The target was a FliH/SctL family protein from Clostridioides, or possibly one domain of it. Its binding site was almost entirely helical, a strip of hydrophobic side chains interspersed with polar and charged ones. An 87-residue minibinder lay against this strip with its third and fourth helices.

Target sequence: MKNQANLILLQANEKMTEYIKEKNKEIVRLAINMASSVLKKHFEDEESMSDLLKQIIQDYEGSSSFIVRCNSFYKDNIEKEFELFKEETSLKSSVFVIADDSIDKGNAIIQKENGRIIVGIDCAMEKLKEELLGE

Starting binder sequence: DFFDDKLDDIEDFLDDLDDIFDDDDEDEEEKMKKALKLYDKYHKKARKKLKELINDGDYTPEEFLKHILTIAKGAIKMEKKLLKKLS

The two are predicted to dock like this:
């Protein structure tokens, strides 16, 4: 009698635990999907990538050159905007763009002398998942 | 401000949850039923706020992500507090 009642209570607690965890996963999944949609929408504009790259490259101005690999959708805008940006800010670094359509829109790889920086949607989503799910 | 209301709601839910489990006049089964009802209420409210956030076009992408993160972290705090009481 007591052992059977204890087993029933333990099973009820396990069922409640699974219910709470599944409901919480629903909210976390919705949050992640919404963040992905917002970021994808932002990067539909050609100028969104050049704006992101300007901020990043300015923070690493100690490097002499940068090679940016990204979707061809952004290439012409980046080249145009960085010629203007270089003149306006007296940026001494050189920026070279390689179109690579294996890289989805919203992502880029910035190569510099001492390594590379991965930027964009996938990196931002990885950090968001780490914040919400832990490591 | 949308976020100000959201933050007050999280703290209120967490306080209400503490009050449920601090009630010495109720047995543990009744406390758990009340806590699950409160959790379900928070869960529905969080989902509603997330859907409303999509329809508000005034946020920058950075602000949007911050709001999403705050709502999701609130749900995680509710889960942690409830699971602690079940253990």
């Amino acid at each position: 009698m007591k052992n059977q009642a204890n087993l029933i209570l333990l099973q009820a607690n396990e069922k409640m635990t699974e219910y709470i965890k599944e409901k919480n996963k629903e909210i976390v999944r919705l949050a992640i999907n919404m963040a992905s949609s917002v970021l994808k929408k932002h990067f539909e504009d050609e100028e969104s990538m050049s704006d992101l790259l300007k901020q990043i490259i300015q923070d690493y101005e100690g490097s002499s050159s940068f090679i940016v690999r990204c979707n061809s959708f952004y290439k012409d805008n980046i080249e145009k905007e960085f010629e203007l940006f270089k003149e306006e800010t007296s940026l001494k670094s050189s920026v070279f763009v390689i179109a690579d359509d294996s890289i989805d829109k919203g992502n880029a790889i910035i190569q510099k002398e001492n390594g590379r920086i991965i930027v964009g949607i996938d990196c931002a989503m990885e950090k968001l998942k780490e914040e919400l799910l832990g490591e | 401000d949308f976020f100000d209301d959201k933050l007050d709601d999280i703290e209120d839910f967490l306080d209400d949850l503490d009050d449920i489990f601090d009630d010495d006049d109720e047995d543990e089964e009744e406390k758990m039923k009340k806590a699950l009802k409160l959790y379900d209420k928070y869960h529905k409210k969080a989902r509603k706020k997330l859907k409303e956030l999509i329809n508000d076009g005034d946020y920058t992408p950075e602000e949007f992500l911050k709001h999403i993160l705050t709502i999701a972290k609130g749900a995680i705090k509710m889960e942690k507090k409830l699971l602690k009481k079940l253990s």

All structures and binding effects described here were predicted by computation, and none was measured. Every mutation was in the binder, and each mutant was built from and compared with the incumbent, the best design up to that point.

## Mutant 1: Ile68Leu, Leu82Asn

On the binder's fourth helix, Ile68 sat against target Ala31, Met34 and Ala35, while Leu82 touched target Ile20. Together the mutations were expected to reduce affinity greatly, and no reliable bound structure emerged. Reshaping one hydrophobic contact while making another polar may have been too disruptive, though neither mutation could be blamed individually.

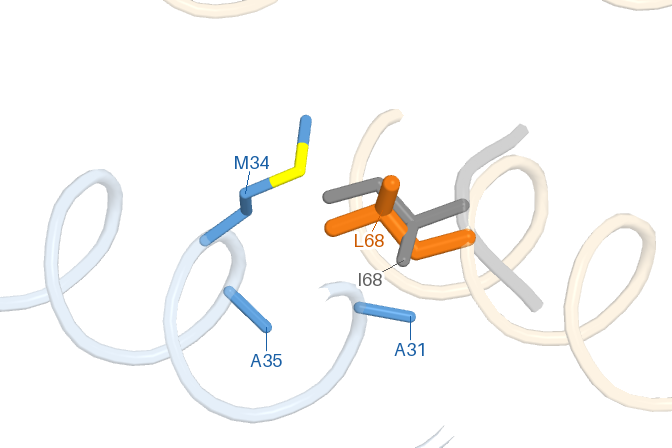
Ile68Leu beside target Ala31, Met34 and Ala35, with the old side chain gray, the new one orange and target residues blue. Dashes in these pictures mark polar contacts in a single prediction; some don't hold up in repeat predictions, and the text doesn't count them.

## Mutant 2: His43Trp, Leu65Met

His43, on the third helix, hydrogen-bonded to the backbone of target Lys23 and touched Ile27. Leu65, on the fourth, met target Ala35 and Leu39. This pair was expected to reduce affinity. Trp43 kept the hydrogen bond but exchanged target Ile27 for Glu26, and Met65 additionally reached target Leu128. Trading a hydrophobic neighbor for a charged one possibly cost more than the methionine gained.

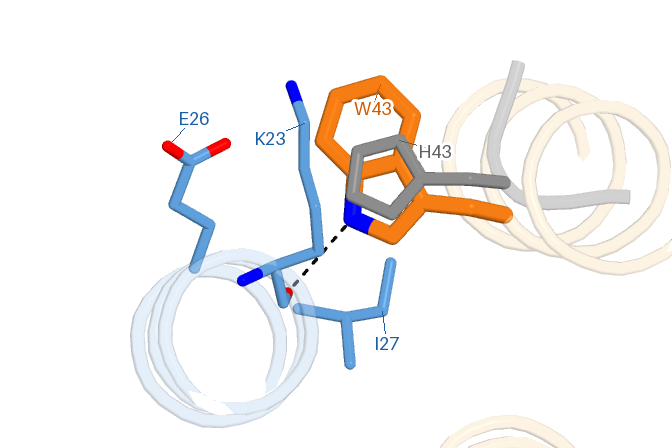
His43Trp with target Lys23, Glu26 and Ile27.

## Mutant 3: Leu86Ile

Leu86, near the binder's C-terminus, rested on target Met16. Isoleucine here was expected to enhance affinity, and the mutant became the incumbent. Ile86 retained that contact and added a backbone hydrogen bond to target Asn13, which binder Met32 now touched too. Binder Leu36 shifted from target Ile20 to Tyr19, and binder Tyr39 lost its bond to the target's Asn24 backbone. The differently branched side chain may have seated the helix end better.

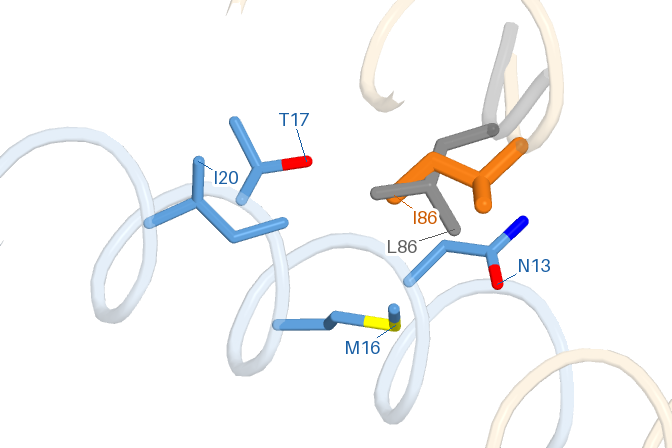
Leu86Ile with target Asn13, Met16, Thr17 and Ile20.

## Mutant 4: Ile76Trp, Glu79Ser

Midway along the fourth helix, Ile76 contacted target Val28 and Leu132, and Glu79 lay against target Ile20 and hydrogen-bonded to Asn24. The prediction was for reduced affinity. Trp76 only grazed target Asn24 and Leu132, while Ser79 touched Asn24 without bonding to it. Binder Arg47 also came near the like-charged target Lys23. Tryptophan was probably too bulky to settle in, and serine too short to replace glutamate.

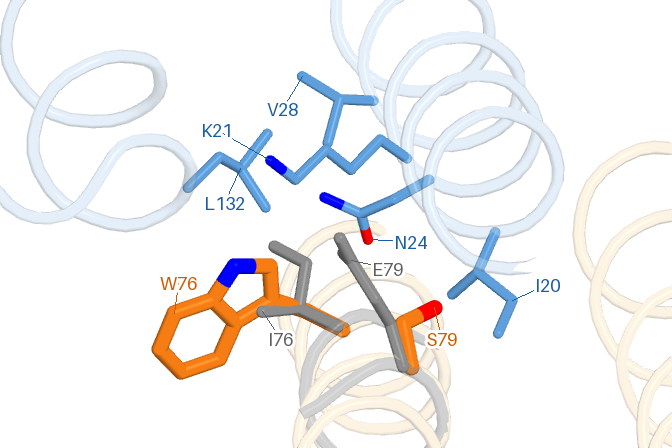
Glu79Ser and Ile76Trp with target Ile20, Lys21, Asn24, Val28 and Leu132.

## Mutant 5: Leu36Thr, Ile86Ala

Leu36 and Ile86 approached target Met16 from different helices, with the former also touching Tyr19 and the latter bonding to Asn13. A large drop in affinity was expected. Thr36 kept only target Tyr19, and Ala86 scarcely reached Asn13 or Met16. The binder also lost its Arg47 salt bridge to target Glu26. Shortening both side chains likely left the hydrophobic methionine poorly covered.

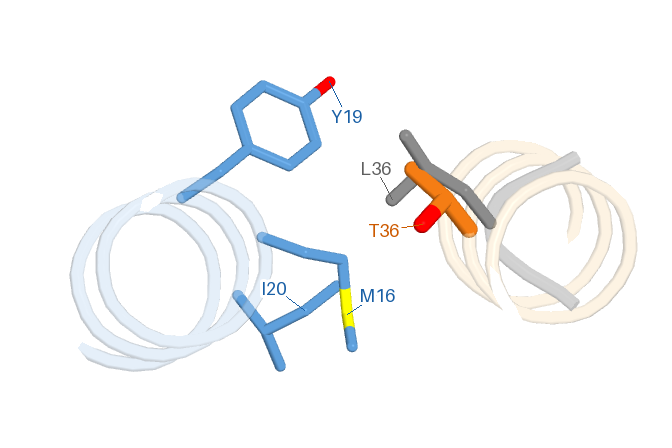
Leu36Thr with target Met16, Tyr19 and Ile20.

## Mutant 6: His43Tyr, Leu83Asp

His43 bonded to the backbone of target Lys23, and Leu83, late in the fourth helix, spanned target Thr17, Ile20 and Lys21. These mutations were expected to reduce affinity sharply. Tyr43 hydrogen-bonded to target Glu26 instead, while binder Arg47 lost its salt bridge to that residue. Asp83 made only a faint contact with target Thr17. Tyrosine may have displaced the arginine, and aspartate seemed too short to replace leucine's packing.

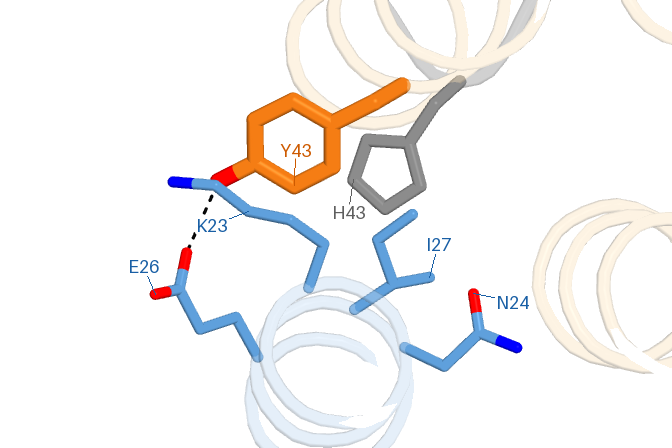
His43Tyr with target Lys23, Asn24, Glu26 and Ile27.

## Mutant 7: Leu83Glu

Leu83, lying across target Thr17, Ile20 and Lys21, was mutated alone. Glutamate was expected to reduce affinity. It kept only target Thr17 and formed no salt bridge with Lys21. In this setting, the binder apparently gave up hydrophobic contact without gaining a partner for the new charge.

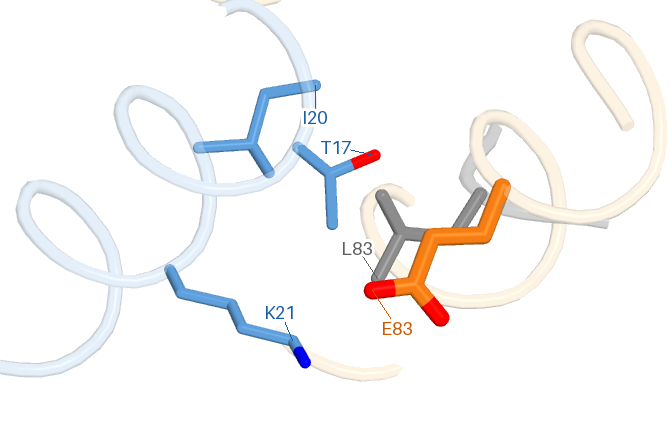
Leu83Glu with target Thr17, Ile20 and Lys21.

## Mutant 8: Arg47Phe, Leu50Tyr, Ala72Ile, Ala75Thr

Arg47, Leu50 and Ala75 surrounded target Ile27. Arg47 also paired with target Glu26, Leu50 reached Leu30 and Met34, and Ala72 faced Leu132. Expected affinity fell steeply, and the binder could not be placed with confidence. Removing a salt bridge while adding bulk on both helices may have prevented a close fit, but the individual effects were unresolved.

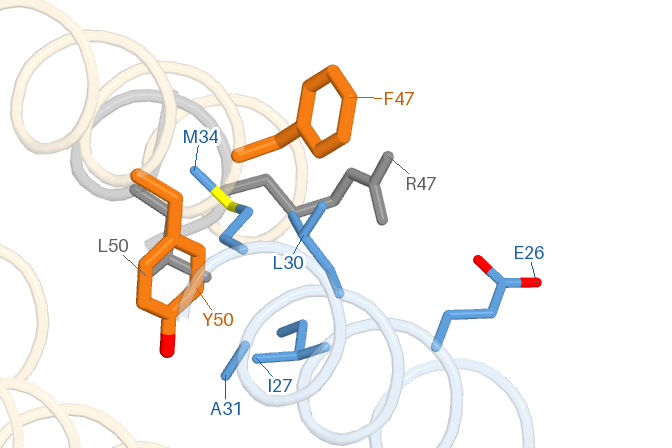
Leu50Tyr and Arg47Phe with target Glu26, Ile27, Leu30, Ala31 and Met34.

## Mutant 9: Met32Lys, Pro61Val, Ile68Phe, Lys73Glu

Met32 touched target Ala12, Asn13 and Met16, and Pro61 touched target His42. Ile68 lay over target Ala31, Met34 and Ala35, while Lys73 formed a salt bridge with target Glu131. The combination was expected to reduce affinity severely and yielded no trustworthy complex. Plausible causes included repulsion between binder Glu73 and target Glu131, and crowding by the phenylalanine ring.

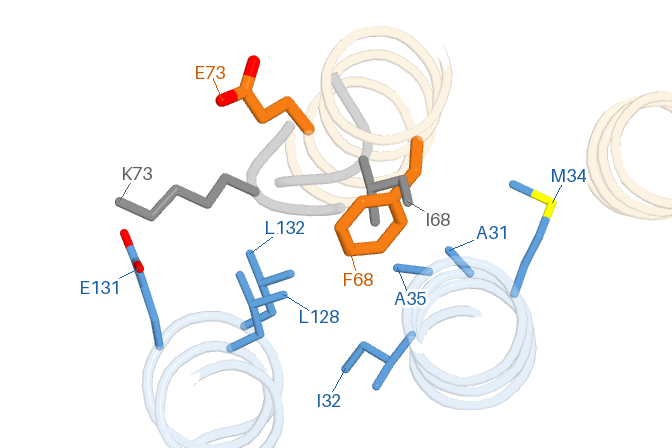
Ile68Phe and Lys73Glu with target Ala31, Ile32, Met34, Ala35, Leu128, Glu131 and Leu132.

## Mutant 10: Lys51Asn, Ile54Tyr

Toward the end of the third helix, Lys51 touched target Leu30 and Ile54 touched target Met34. The pair was expected to enhance affinity, and both mutations entered the incumbent. Tyr54 covered target Met34, Ser37 and Val38 and hydrogen-bonded to Ser37, whereas Asn51 just brushed Leu30 and Met34. Binder Phe64 gained target Met34 and Ala35, although binder Ile68 lost Ala35. A ring with a hydroxyl seemed well suited to this hydrophobic patch bordered by serine, but tyrosine was not tested alone.

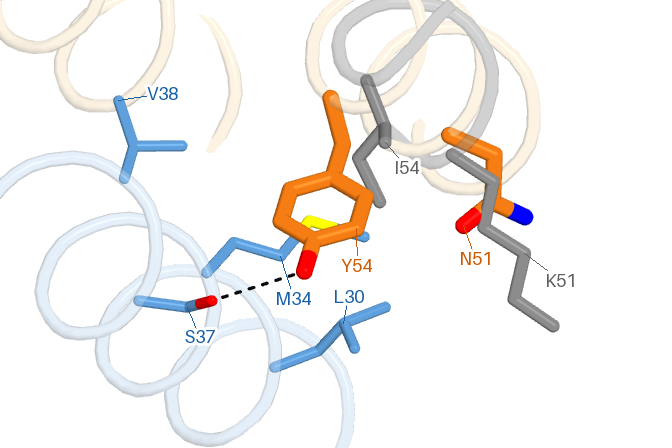
Ile54Tyr and Lys51Asn with target Leu30, Met34, Ser37 and Val38.

## Mutant 11: Tyr39Leu, Ile68Val, Leu82Asn, Ile86Met

Tyr39 and Leu82 both contacted target Ile20, with the tyrosine also bonding to its backbone and touching Lys23. Ile68 sat on target Ala31, and Ile86 met target Asn13 and Met16. Much weaker binding was predicted, with no dependable binding arrangement. Leucine could not supply tyrosine's hydrogen bond, and asparagine offered little hydrophobic surface, so poorer contact around target Ile20 may have contributed.

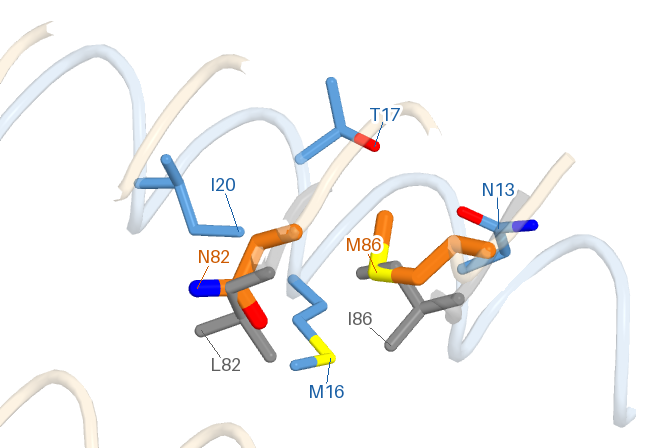
Ile86Met and Leu82Asn with target Asn13, Met16, Thr17 and Ile20.

## Mutant 12: Glu79Ile, Leu83His

Glu79 touched target Ile20 and hydrogen-bonded to Asn24. One turn away, Leu83 contacted target Thr17, Ile20 and Lys21. The mutations were expected to reduce affinity substantially. Ile79 kept its neighbors but could not make the hydrogen bond, and His83 only skimmed target Thr17. Binder Tyr39 also lost its bond to the target's Ile20 backbone. Polar and hydrophobic contacts probably suffered together.

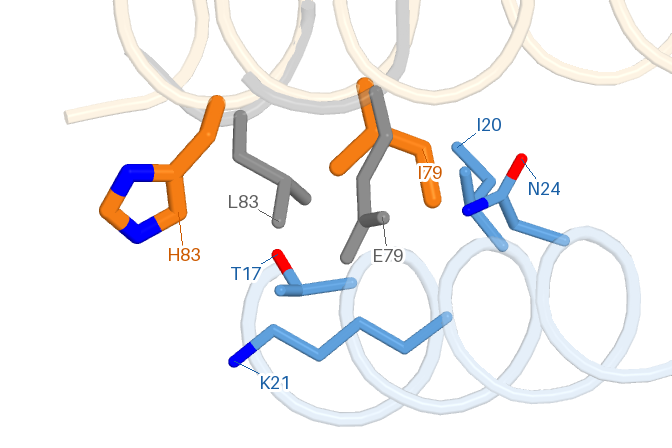
Glu79Ile and Leu83His with target Thr17, Ile20, Lys21 and Asn24.

## Mutant 13: Pro61Trp, Phe64Trp

At the start of the fourth helix, Pro61 met target His42, and Phe64 covered target Met34, Ala35 and Val38. Affinity was expected to fall. Trp61 gained target Leu39 and a hydrogen bond to His42, but Trp64 kept only Val38. Binder Tyr54 lost both target Val38 and its bond to Ser37, suggesting that the larger rings disturbed an already well-filled region.

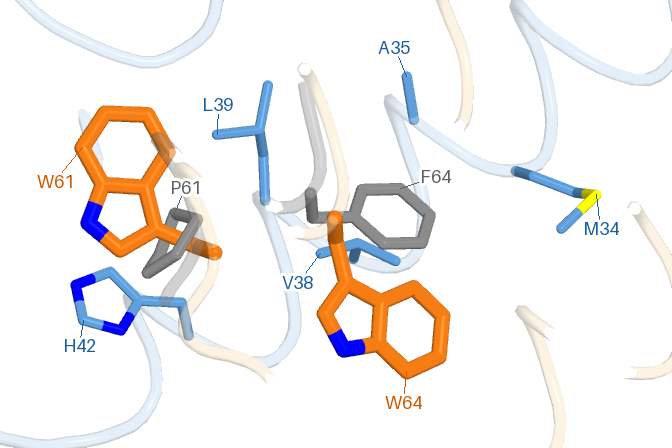
Pro61Trp and Phe64Trp with target Met34, Ala35, Val38, Leu39 and His42.

## Mutant 14: Leu69Ala, Ala75His, Ile76Thr, Leu83Glu

Along the fourth helix, Leu69 contacted target Leu128, Glu131 and Leu132, and Ala75 touched target Ile27. Ile76 met target Val28 and Leu132, while Leu83 spanned target Thr17, Ile20 and Lys21. This set was expected to enhance affinity and was carried forward whole.

His75 and Thr76 both hydrogen-bonded to target Asn24, whose bond to binder Glu79 disappeared, and His75 still touched target Ile27. Glu83 now formed a salt bridge with target Lys21, which it had not done as a lone mutation. Ala69 retained only marginal contacts. The new polar interactions may have outweighed the lost packing, though no single mutation could be credited.

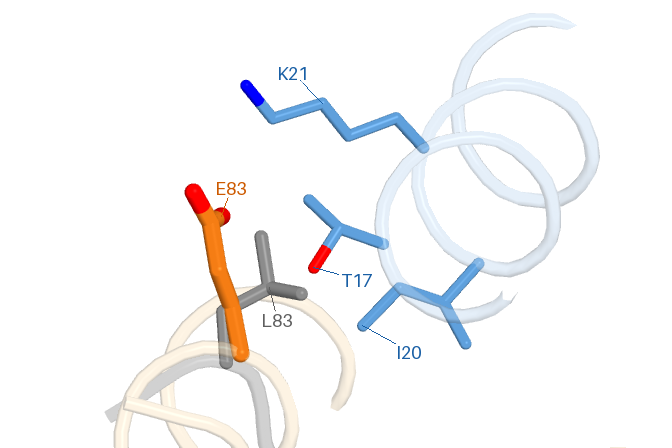
Leu83Glu with target Thr17, Ile20 and Lys21.

## Mutant 15: Asp40Asn, Glu83Leu

Asp40, on the third helix, hydrogen-bonded to target Tyr19, while Glu83 touched target Thr17 and paired with Lys21. Affinity was expected to remain about the same, so the incumbent stood. Asn40 preserved the hydrogen bond, and Leu83 exchanged the salt bridge for its former packing on target Thr17, Ile20 and Lys21. The two options at binder position 83 seemed comparable here, unless Asp40Asn masked a difference.

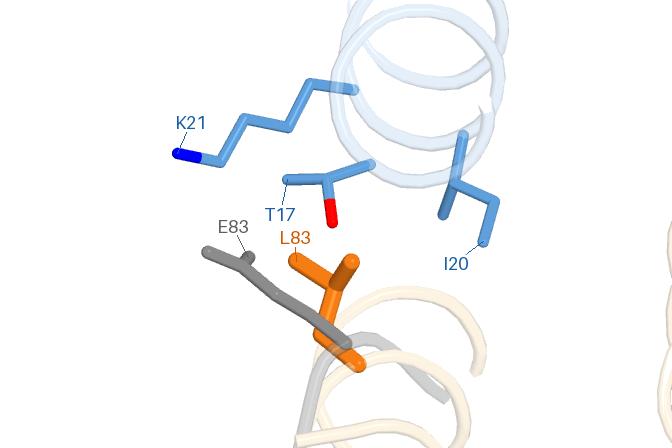
Glu83Leu with target Thr17, Ile20 and Lys21.

## Mutant 16: Tyr39Glu, Leu50Ile, Ile68Glu, Glu79Val

Tyr39 bonded to the backbone of target Ile20, and Leu50 contacted target Ile27, Leu30 and Met34. Ile68 faced target Ala31, and Glu79 lay along target Ile20, Lys21 and Asn24. The mutant was expected to lose much of its affinity, and its position on the target was uncertain. Placing glutamates against hydrophobic surface was a likely cause, since burying an unpaired charge is costly.

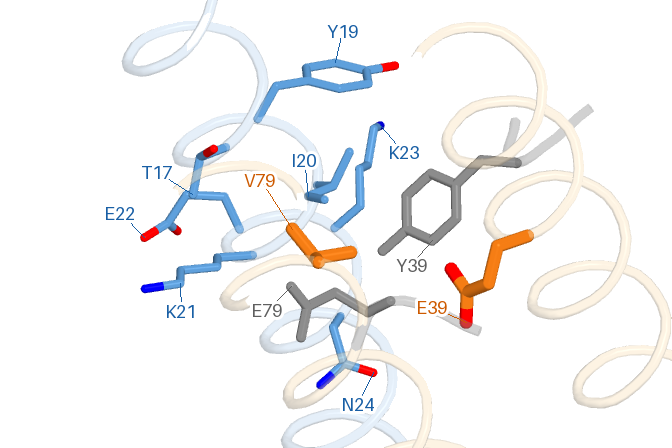
Tyr39Glu and Glu79Val, overlaid on the earlier design's pose, with target Thr17 and Tyr19 through Asn24.

## Mutant 17: Phe64Val, Leu65Tyr, Lys73Arg, Ile86His

Phe64 covered target Met34 and Val38, and Leu65 met target Ala35 and Leu39. Lys73 paired with target Glu131, while Ile86 touched target Asn13 and Met16. A major reduction in affinity was expected, and modelling gave no convincing complex. Arginine preserved the charge, so the altered size or polarity of the hydrophobic residues seemed the likelier explanation.

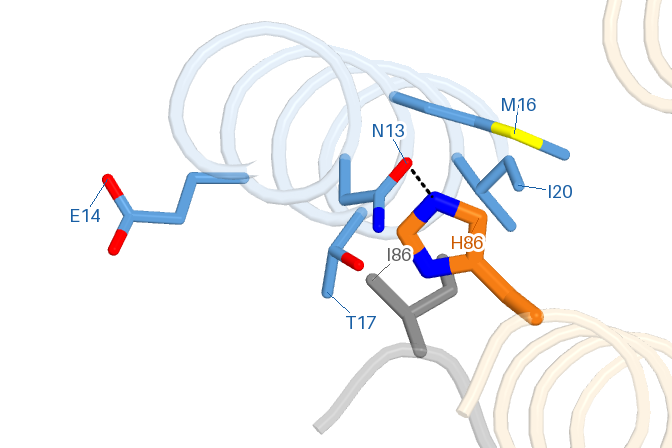
Ile86His with target Asn13, Glu14, Met16, Thr17 and Ile20.

## The best design and the target's preferences

Mutant 14 was the best overall, carrying Lys51Asn, Ile54Tyr, Leu69Ala, Ala75His, Ile76Thr, Leu83Glu and Leu86Ile. It had a confidently modelled interface and was expected to enhance affinity greatly over the starting binder.

Final binder sequence: DFFDDKLDDIEDFLDDLDDIFDDDDEDEEEKMKKALKLYDKYHKKARKKLNELYNDGDYTPEEFLKHIATIAKGHTKMEKKLEKKIS

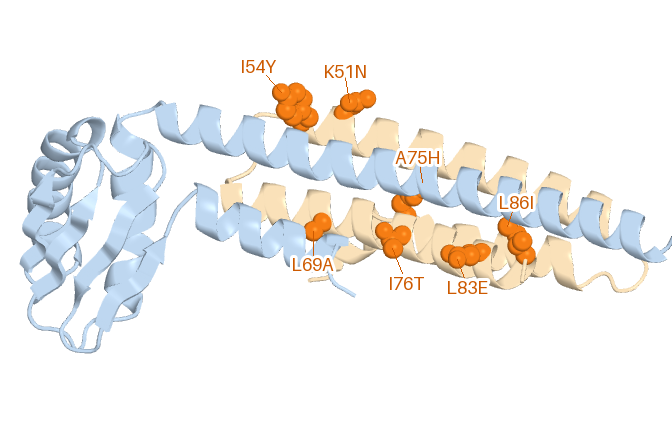
The final complex, with the target pale blue, the binder pale orange and side chains differing from the start as orange spheres.

The predictions favored close hydrophobic packing along the strip. Binder Met32, Leu36 and Ile86 covered target Met16, binder Tyr39 and Leu82 met target Ile20, and binder Leu50, Phe64, Leu65 and Ile68 lined the stretch from target Ile27 to Leu39. Every mutant altering Ile68 lost a reliable pose, although each carried other mutations.

Polar side chains were favored where they reached a partner: binder Tyr54 with target Ser37, binder His75 and Thr76 with target Asn24, and binder Arg47 and Lys73 with target Glu26 and Glu131. Binder position 83 appeared to accept either leucine or a glutamate that paired with target Lys21.

With the caveat that most mutations were tested in groups, the predictions argued against tryptophans in occupied spaces, shortened side chains around target Met16, broken salt bridges to the target's glutamates, and unpaired charges on the hydrophobic strip.